# Antibody variants against a tail assembly chaperone

The surface this antibody Fv covered on its target, a tail assembly chaperone, was mostly helical, with aromatic side chains set among charged and polar ones and an acidic loop to one side. All structures and effects on binding described here were computed, not measured.

Target sequence: MAKKFSIKRDPTFKATVNLPSPGQEPVPVEFTFKWMDRKELTKFNDDRYQFFVTKVPDYAKEEGVTGIDVAQFVIDYEVPQLRAIIAGWDIEEEFNDENLQALVEAGSELPAAIVNGYLASYDKAREGN

Starting antibody: VH: EVQLQQSGAELVKPGASVKLSCTASGFTYTNYWMHWVKQRPEKGLEWIGRIKIDNGVTKYDPKFQDKATITADTSSNTAYLQLSSLTSEDTAVYYCAGSVSLWFQYWGQGTTLTVSS VL: DIQMTQSPASLSASVGETVTITCRASGNISFFLAWYQQKQGKSPQLLVYNAATLKDGVPSRFSGSGSGTQYSLKINSLQPEDFGSYYCQHNDEYPFTFGGGTKLEIK

Predicted structure:
């Protein structure tokens, strides 16, 4: 009958993310995400903040570093970042390392949408009533 | 299909200078980095520095800043490592390594440098 | 400078065993860690980059993991061709330092 709340969480959960595409309506995609507890999620967010607020601007200021170099620097971070939170996806291509790399390279808006959808799933659970 | 070919072994006297070379083929663009790595049996791998092939911009490990000078010739896709004021501590195998990102995807065969009186 | 502490320095194992090599960085390197294999008399070869991404052609028995300051390379079902030396390296900030290496010997 009624489902009892348990302190023990499933290691994964599903959420729908609207993936943007230039010139087209966003496409809803179901992701299977890896659950993080409070301390894990805080560490994840702190690491992201330090990378984008400190490390990227510092790298971009280096002599001889071009826009392509900065883009690759960000890609090199975003791939393992997404691997840390994604356990599966409902995208035409199979979920594997090659296709994860291709997704991140396809557009900067895609990793951002996925991470935002991941984080928003925690806020929705808090606000659901 | 990317290949890095290094210059041959060197035997030099203390106090001299030497210039090692590394020629790349198979890169589609010149927007890549060439790194130099030193290997002594007791010390493992040591990163010396890198150069951006298309614009000549370099970075060095501070330990090598007064020892090593890295240059490049973009037209020939060749990077150079010049080592000055040679001592027995400079006896090592020197590798070049190429990267499009931060990772050393391609390695040359190594150049053995022997500094002997 | 970020220092890489790699352990163990040497390791003996039998064919078919699983081994793990670890690297600890003195500061957060944000997944900017690679693993290299060097067989005796040969150049180093890239195995893993960005902490966990296998280079094309590397057997799936190799896996990388970790984040922040702690990273590992795991070799499942060890094969005779896997012996040699293994090095981690960070590329987070200059200088790009290597770990001290692990010599893997097969019994």
């Amino acid at each position: 009958m009624a489902k009892k709340f348990s302190i023990k969480r499933d290691p994964t959960f599903k959420a729908t993310v609207n993936l943007p595409s230039p010139g087209q309506e966003p496409v809803p995609v179901e992701f299977t995400f890896k659950w993080m507890d409070r301390k894990e999620l805080t560490k994840f967010n702190d690491d992201r903040y330090q990378f984008f607020v400190t490390k990227v601007p510092d790298y971009a200021k280096e002599e001889g570093v071009t826009g392509i170099d900065v883009a690759q620097f960000v890609i090199d971070y975003e791939v393992p970042q997404l691997r840390a939170i994604i356990a599966g996806w409902d995208i035409e291509e199979e979920f594997n390392d090659e296709n994860l790399q291709a997704l991140v390279e396809a557009g900067s808006e895609l990793p951002a949408a996925i991470v935002n959808g991941y984080l928003a799933s925690y806020d929705k659970a808090r606000e659901g009533n | 299909e990317v290949q890095l070919q290094q210059s041959g072994a060197e035997l030099v006297k203390p106090g001299a200078s030497v210039k090692l070379s590394c020629t790349a083929s198979g890169f589609t663009y010149t927007n890549y980095w060439m790194h130099w790595v030193k290997q002594r049996p007791e010390k493992g791998l040591e990163w010396i520095g890198r150069i951006k092939i298309d614009n000549g911009v370099t970075k060095y490990d501070p330990k090598f800043q007064d020892k090593a000078t890295i240059t490049a010739d973009t037209s020939s896709n060749t990077a150079y490592l010049q080592l000055s004021s040679l001592t027995s501590e400079d006896t090592a195998v020197y590798y070049c390594a190429g990267s499009v990102s931060l990772w050393f995807q391609y390695w040359g065969q190594g150049t053995t440098l022997t500094v002997s009186s | 400078d970020i220092q890489m502490t790699q352990s163990p320095a040497s390791l003996s194992a039998s064919v078919g065993e699983t081994v793990t090599i670890t690297c600890r960085a003195s500061g957060n390197i944000s997944f900017f860690l690679a693993w290299y294999q060097q067989k005796q008399g040969k150049s180093p070869q890239l195995l893993v980059y960005n902490a966990a991404t296998l280079k094309d052609g590397v057997p799936s028995r190799f896996s990388g993991s970790g984040s922040g300051t702690q990273y590992s390379l795991k070799i499942n079902s060890l094969q005779p061709e896997d012996f040699g030396s293994y090095y981690c390296q960070h590329n987070d900030e200059y200088p790009f330092t290597f770990g001290g290496g692990t010599k893997l010997e097969i019994k």

Numbering is sequential along each chain rather than following an antibody scheme. Antibody residues are labelled heavy-chain or light-chain, and residues without a chain label belong to the target. Each variant was built on the running best, initially the starting antibody, and compared with it.

## 1. Heavy-chain N31Y and light-chain S30R

Heavy-chain N31, in CDR-H1, only grazed T66, I68 and D69. Light-chain S30, in CDR-L1, hydrogen-bonded to K55 and lay against Y77. The pair of swaps was computed to be unfavorable and was dropped. The tyrosine settled against I68, but the arginine brought a positive charge close to K55, and light-chain N28 lost its backbone bond to that lysine. Repulsion was a plausible cause, though neither swap was tested alone.

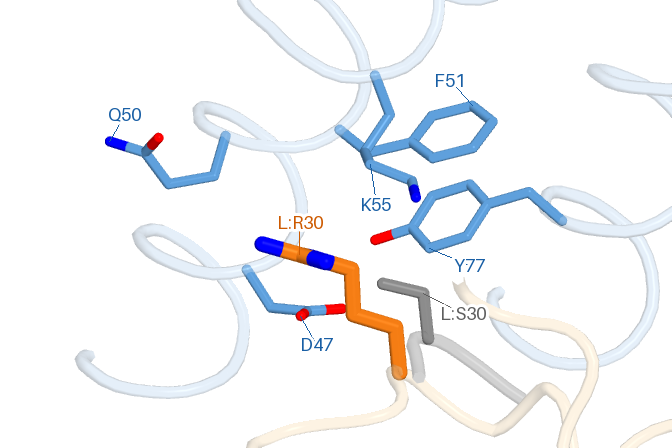
Light-chain S30R near target D47, K55 and Y77, with the old side chain in gray, the new one in orange and target residues in blue. These views use one predicted model apiece and draw its polar contacts as dashes; the description keeps to bonds found in a majority of the models.

## 2. Heavy-chain D54S

This CDR-H2 aspartate had no lasting contact with the target. Predicted binding was essentially unchanged, and the running best stood. The serine found no partner either, suggesting that the charge here mattered little.

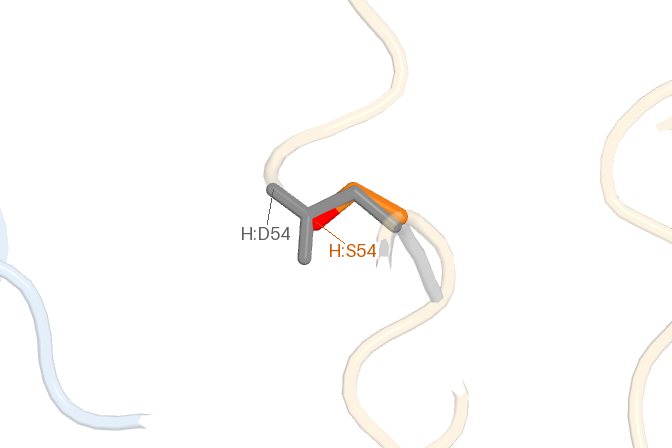
Heavy-chain D54S, with no target residue near enough to draw.

## 3. Heavy-chain S101H and light-chain T53L

Heavy-chain S101, in CDR-H3, rested against Q72, while light-chain T53, in CDR-L2, hydrogen-bonded to R83. The modelled interface improved greatly, and this variant became the running best.

The histidine hydrogen-bonded to Q72 and D76, and the leucine traded the threonine's bond for packing against V79, R83 and D97. Heavy-chain W103 also came against D76, although light-chain Y94 let go of E62. Longer polar reach at one site and nonpolar cover for V79 at the other could both have helped, but the credit could not be divided.

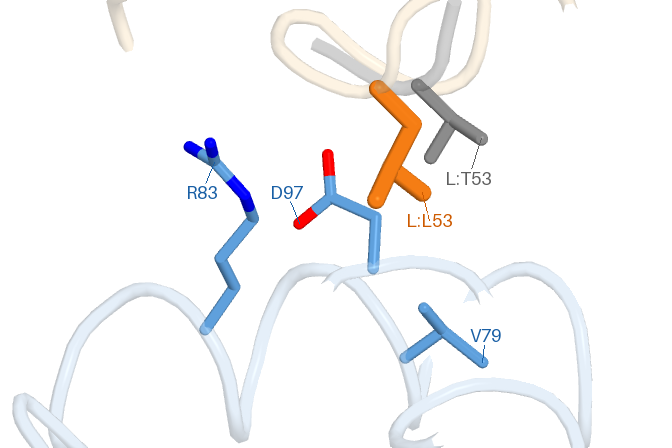
Light-chain T53L beside target V79, R83 and D97.

## 4. Light-chain F31L

The ring of this CDR-L1 phenylalanine spanned Y77, P80 and Q81. The calculation disfavored the swap, so the phenylalanine stayed. Leucine reached only P80, and neighboring light-chain N28 and S30 lost their hydrogen bonds to K55. The broad ring probably both covered the helix and steadied its own loop.

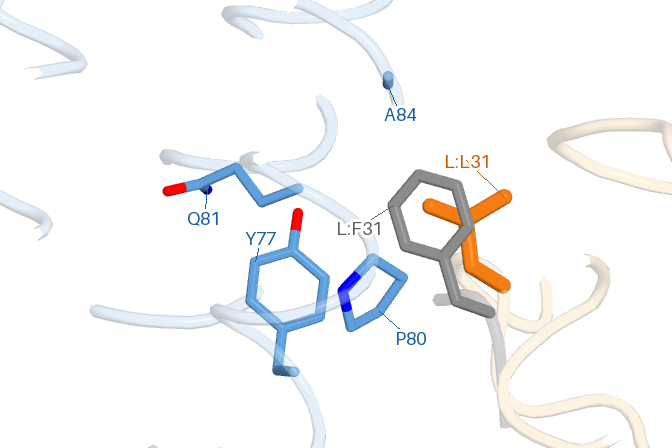
Light-chain F31L beside target Y77, P80 and Q81.

## 5. Heavy-chain H101S and light-chain A52N

Heavy-chain H101 was bonded to Q72 and D76, and light-chain A52, in CDR-L2, sat against R83. This variant was predicted to bind worse and was set aside. The restored serine merely touched Q72, while the asparagine contacted P80 and R83 and bonded to the P80 backbone. Losing the histidine's bonds may have been costly, but either swap could have been responsible.

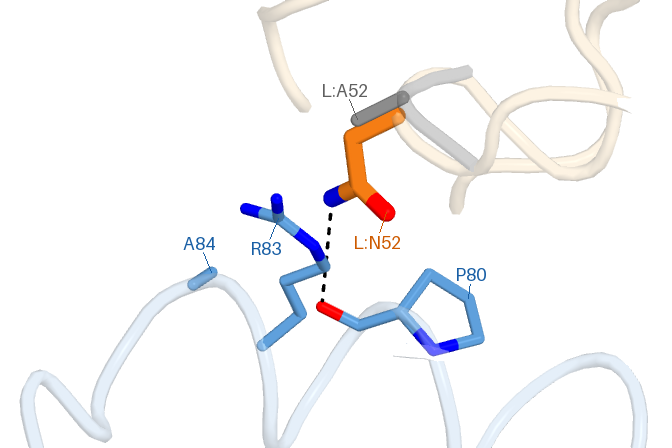
Light-chain A52N, one of the paired swaps, near target P80, R83 and A84.

## 6. Light-chain E93Q

This CDR-L3 glutamate made no persistent contact with the target. The swap was computed to be favorable and entered the running best. Glutamine made no such contact either, so direct interactions did not explain the gain. Shedding a negative charge while facing a fairly acidic surface was one possibility.

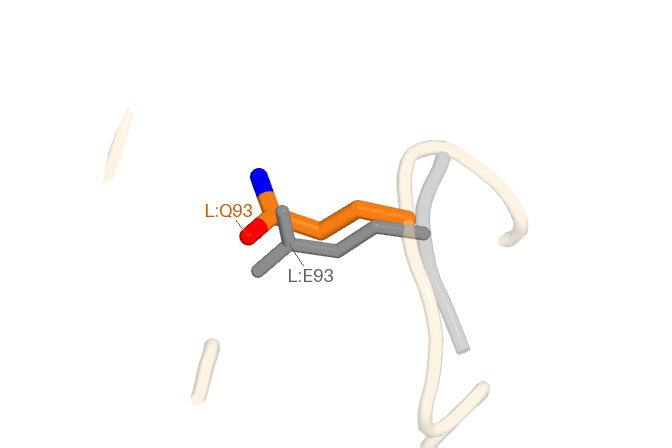
Light-chain E93Q, with no target residue within drawing range.

## 7. Light-chain A52N

The alanine against R83 was now replaced on its own. The modelled interface deteriorated, and alanine was retained. Asparagine again bonded to the P80 backbone and touched P80 and R83, so the contacts gave no clear reason. Perhaps its bond did not repay the cost of stripping water from an amide. This swap could thus account for at least part of the loss in variant 5.

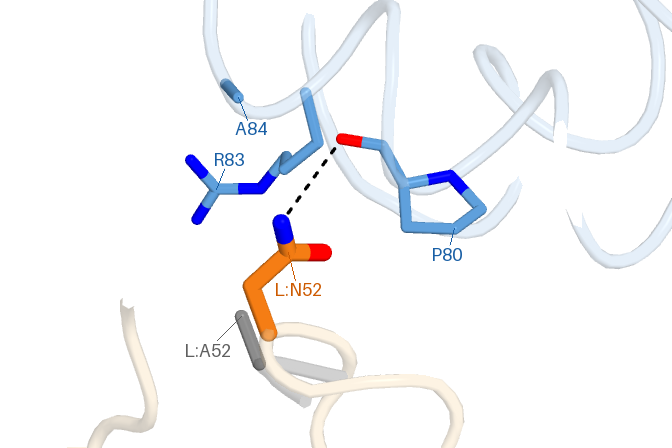
Light-chain A52N as a single swap, near target P80, R83 and A84.

## 8. Light-chain S30A

In the running best, this serine hydrogen-bonded to D47 and K55 and leaned on Y77. Removing its hydroxyl was strongly disfavored by the calculation, and the serine was kept. Alanine only brushed Y77, light-chain F31 came away from Y77 and Q81, and light-chain D92 no longer packed against K55. Together with variant 1, this suggested that a small hydrogen-bonding side chain anchored the surrounding contacts.

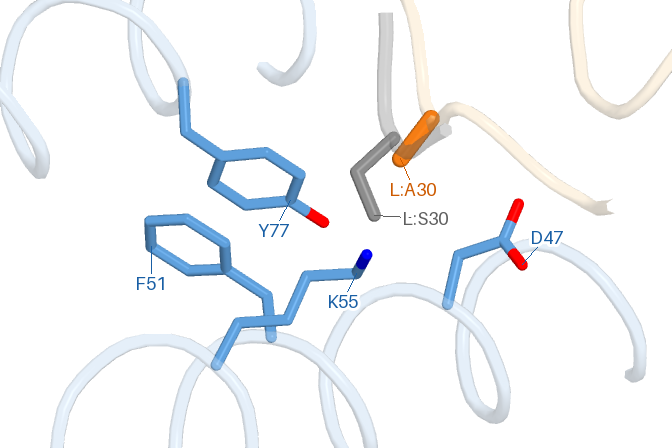
Light-chain S30A among target D47, F51, K55 and Y77.

## 9. Heavy-chain K52R and light-chain D92H

Both original residues formed salt bridges: heavy-chain K52, in CDR-H2, with D69, and light-chain D92, in CDR-L3, with K55. Predicted binding was much worse, and neither swap was adopted. Arginine preserved the bridge to D69, whereas histidine touched K55 without pairing with its charge. Light-chain N28 and S30 also lost their bonds to K55. That made the missing aspartate the likelier cause, though it was not isolated.

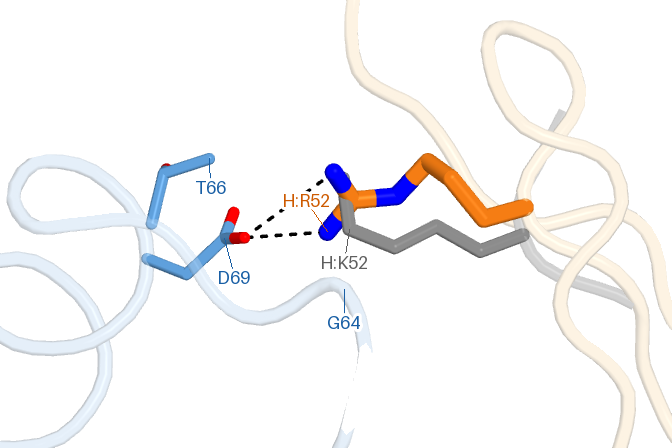
Heavy-chain K52R near target G64, T66 and D69.

## 10. Heavy-chain I53P

This CDR-H2 isoleucine did not consistently touch the target. The calculation showed no real preference, leaving the running best in place. Proline also stayed clear, although heavy-chain V57 gained contact with G64. The loop apparently tolerated a more constrained backbone.

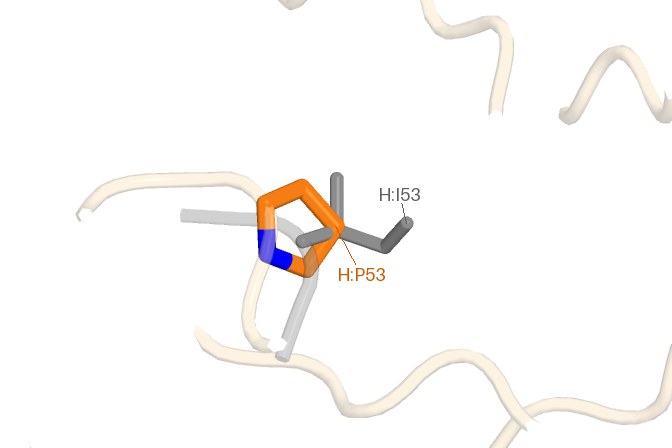
Heavy-chain I53P, with no target residue close enough to show.

## 11. Heavy-chain Y29S

This CDR-H1 tyrosine had no regular partner on the target. The swap was computed to be about neutral and was not carried forward. Serine had no partner either, consistent with a position outside the interface.

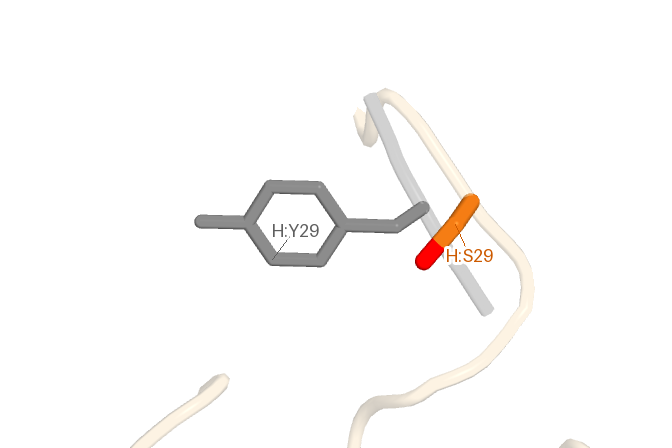
Heavy-chain Y29S, with no target residue in drawing distance.

## 12. Heavy-chain W103F

This CDR-H3 tryptophan lay against D76. The variant was predicted to bind better and took over as the running best. Phenylalanine scarcely reached D76, but heavy-chain H101 regained a hydrogen bond to it, and light-chain N50 shifted its bond from that aspartate's backbone to its side chain. The smaller ring may have left room for these polar partners.

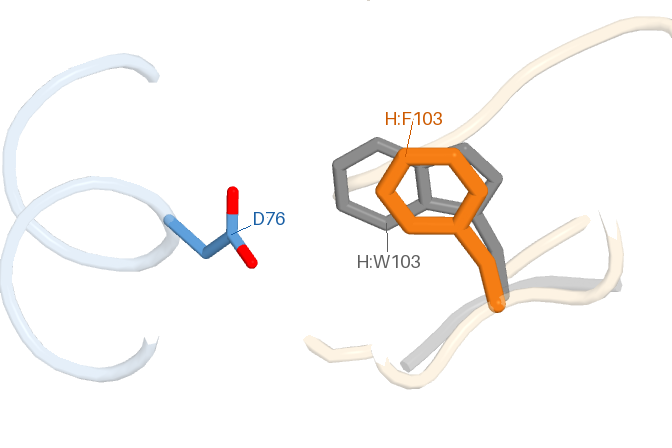
Heavy-chain W103F beside target D76.

## 13. Light-chain N28L and F32Y

In CDR-L1, light-chain N28 hydrogen-bonded to Q50 and, through its backbone, to K55. Light-chain F32 nestled among F51, F73, D76 and Y77. The modelled interface deteriorated sharply, and both swaps were discarded.

Leucine kept the backbone bond and touched D47, but could not bond to Q50. Tyrosine stayed against F51 and F73 and bonded to the F73 backbone, yet lost D76 and Y77. Either a greasy group at a polar site or a hydroxyl in an aromatic pocket could have been the problem.

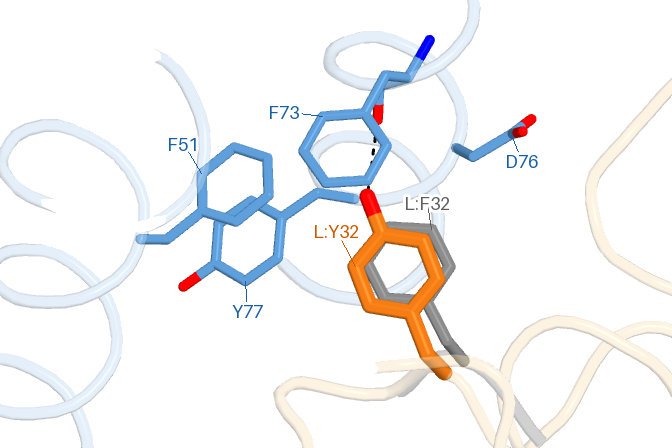
Light-chain F32Y among target F51, F73, D76 and Y77.

## 14. Heavy-chain L102I and light-chain N28R

Heavy-chain L102, in CDR-H3, rested on F73, while light-chain N28 held Q50 and K55. The combination was computed to be highly unfavorable, so the running best remained. Isoleucine contacted D76 instead of F73, and arginine abandoned both of the asparagine's bonds for a salt bridge with D46. Light-chain N50 also lost its bond to the D76 side chain. The new ion pair apparently could not offset these losses, though neither swap could be singled out.

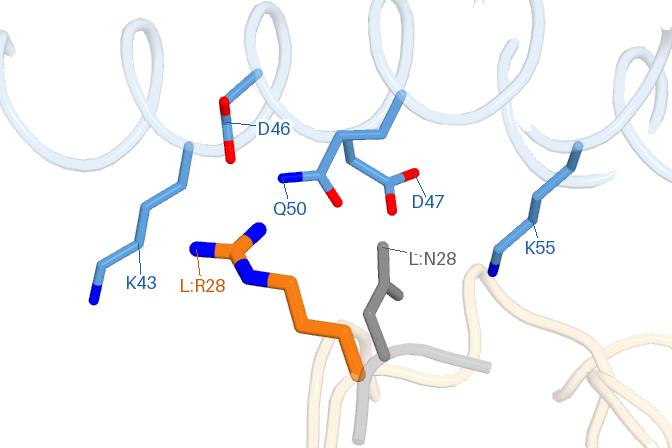
Light-chain N28R near target D46, D47, Q50 and K55.

## 15. Heavy-chain L102I and light-chain L53F

Heavy-chain L102 again started against F73, and light-chain L53 against V79 and D97. The calculation heavily disfavored this pair, and it was not kept. Isoleucine lost F73 and only skimmed D76. Phenylalanine spread over V79, P80, R83 and D97, but light-chain A52 lost R83 and light-chain N50 again lost the D76 side chain. The resemblance to variant 14 pointed toward isoleucine's branching near the backbone as a poor fit, although crowding by the ring remained possible.

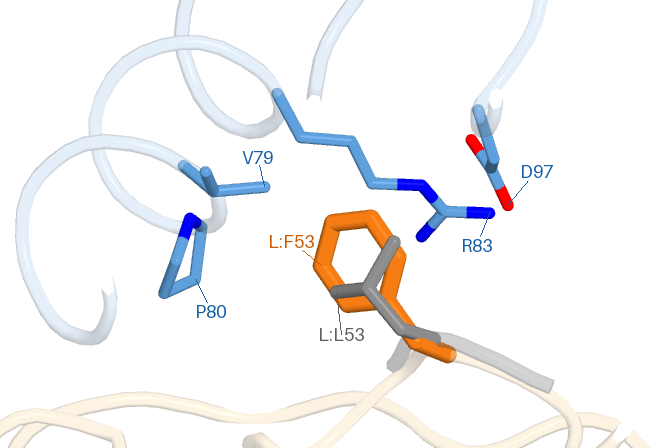
Light-chain L53F beside target V79, P80, R83 and D97.

## The resulting design

Variant 12 was the best overall, carrying heavy-chain S101H and W103F with light-chain T53L and E93Q. Its interface was modelled with confidence, and it was predicted to bind far better than the starting antibody.

Final antibody: VH: EVQLQQSGAELVKPGASVKLSCTASGFTYTNYWMHWVKQRPEKGLEWIGRIKIDNGVTKYDPKFQDKATITADTSSNTAYLQLSSLTSEDTAVYYCAGSVHLFFQYWGQGTTLTVSS VL: DIQMTQSPASLSASVGETVTITCRASGNISFFLAWYQQKQGKSPQLLVYNAALLKDGVPSRFSGSGSGTQYSLKINSLQPEDFGSYYCQHNDQYPFTFGGGTKLEIK

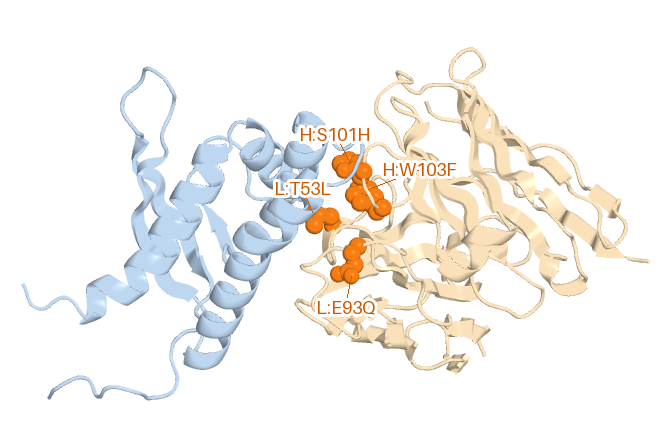
The whole final complex, with the target in pale blue, the antibody in pale orange and side chains that differ from the start as orange spheres.

## What this target wants from a binder

The predictions favored a nonpolar center bordered by well-placed polar groups. Light-chain F31 supplied a broad ring over Y77, P80 and Q81, while light-chain F32 and heavy-chain L102 covered the aromatic patch around F73. Beside them, K55 was held by the hydroxyl of light-chain S30, the charge of light-chain D92 and the backbone of light-chain N28, whose amide reached Q50.

At D76, the calculation favored hydrogen-bond donors, heavy-chain H101 and light-chain N50, with phenylalanine rather than tryptophan at heavy-chain 103. The best design also placed a leucine against V79 at light-chain 53, a small alanine against R83 at light-chain 52, a positive charge opposite D69 at heavy-chain 52, and a neutral glutamine at light-chain 93.

The clearest things to avoid, on these predictions, were removing the hydroxyl at light-chain 30, the ring at light-chain 31, or the alanine at light-chain 52 in favor of asparagine. Evidence from paired swaps also argued against a positive charge beside K55, loss of its salt bridge, and isoleucine at heavy-chain 102. A new hydrogen bond or salt bridge was no guarantee of better predicted binding, especially when established contacts were lost along the way.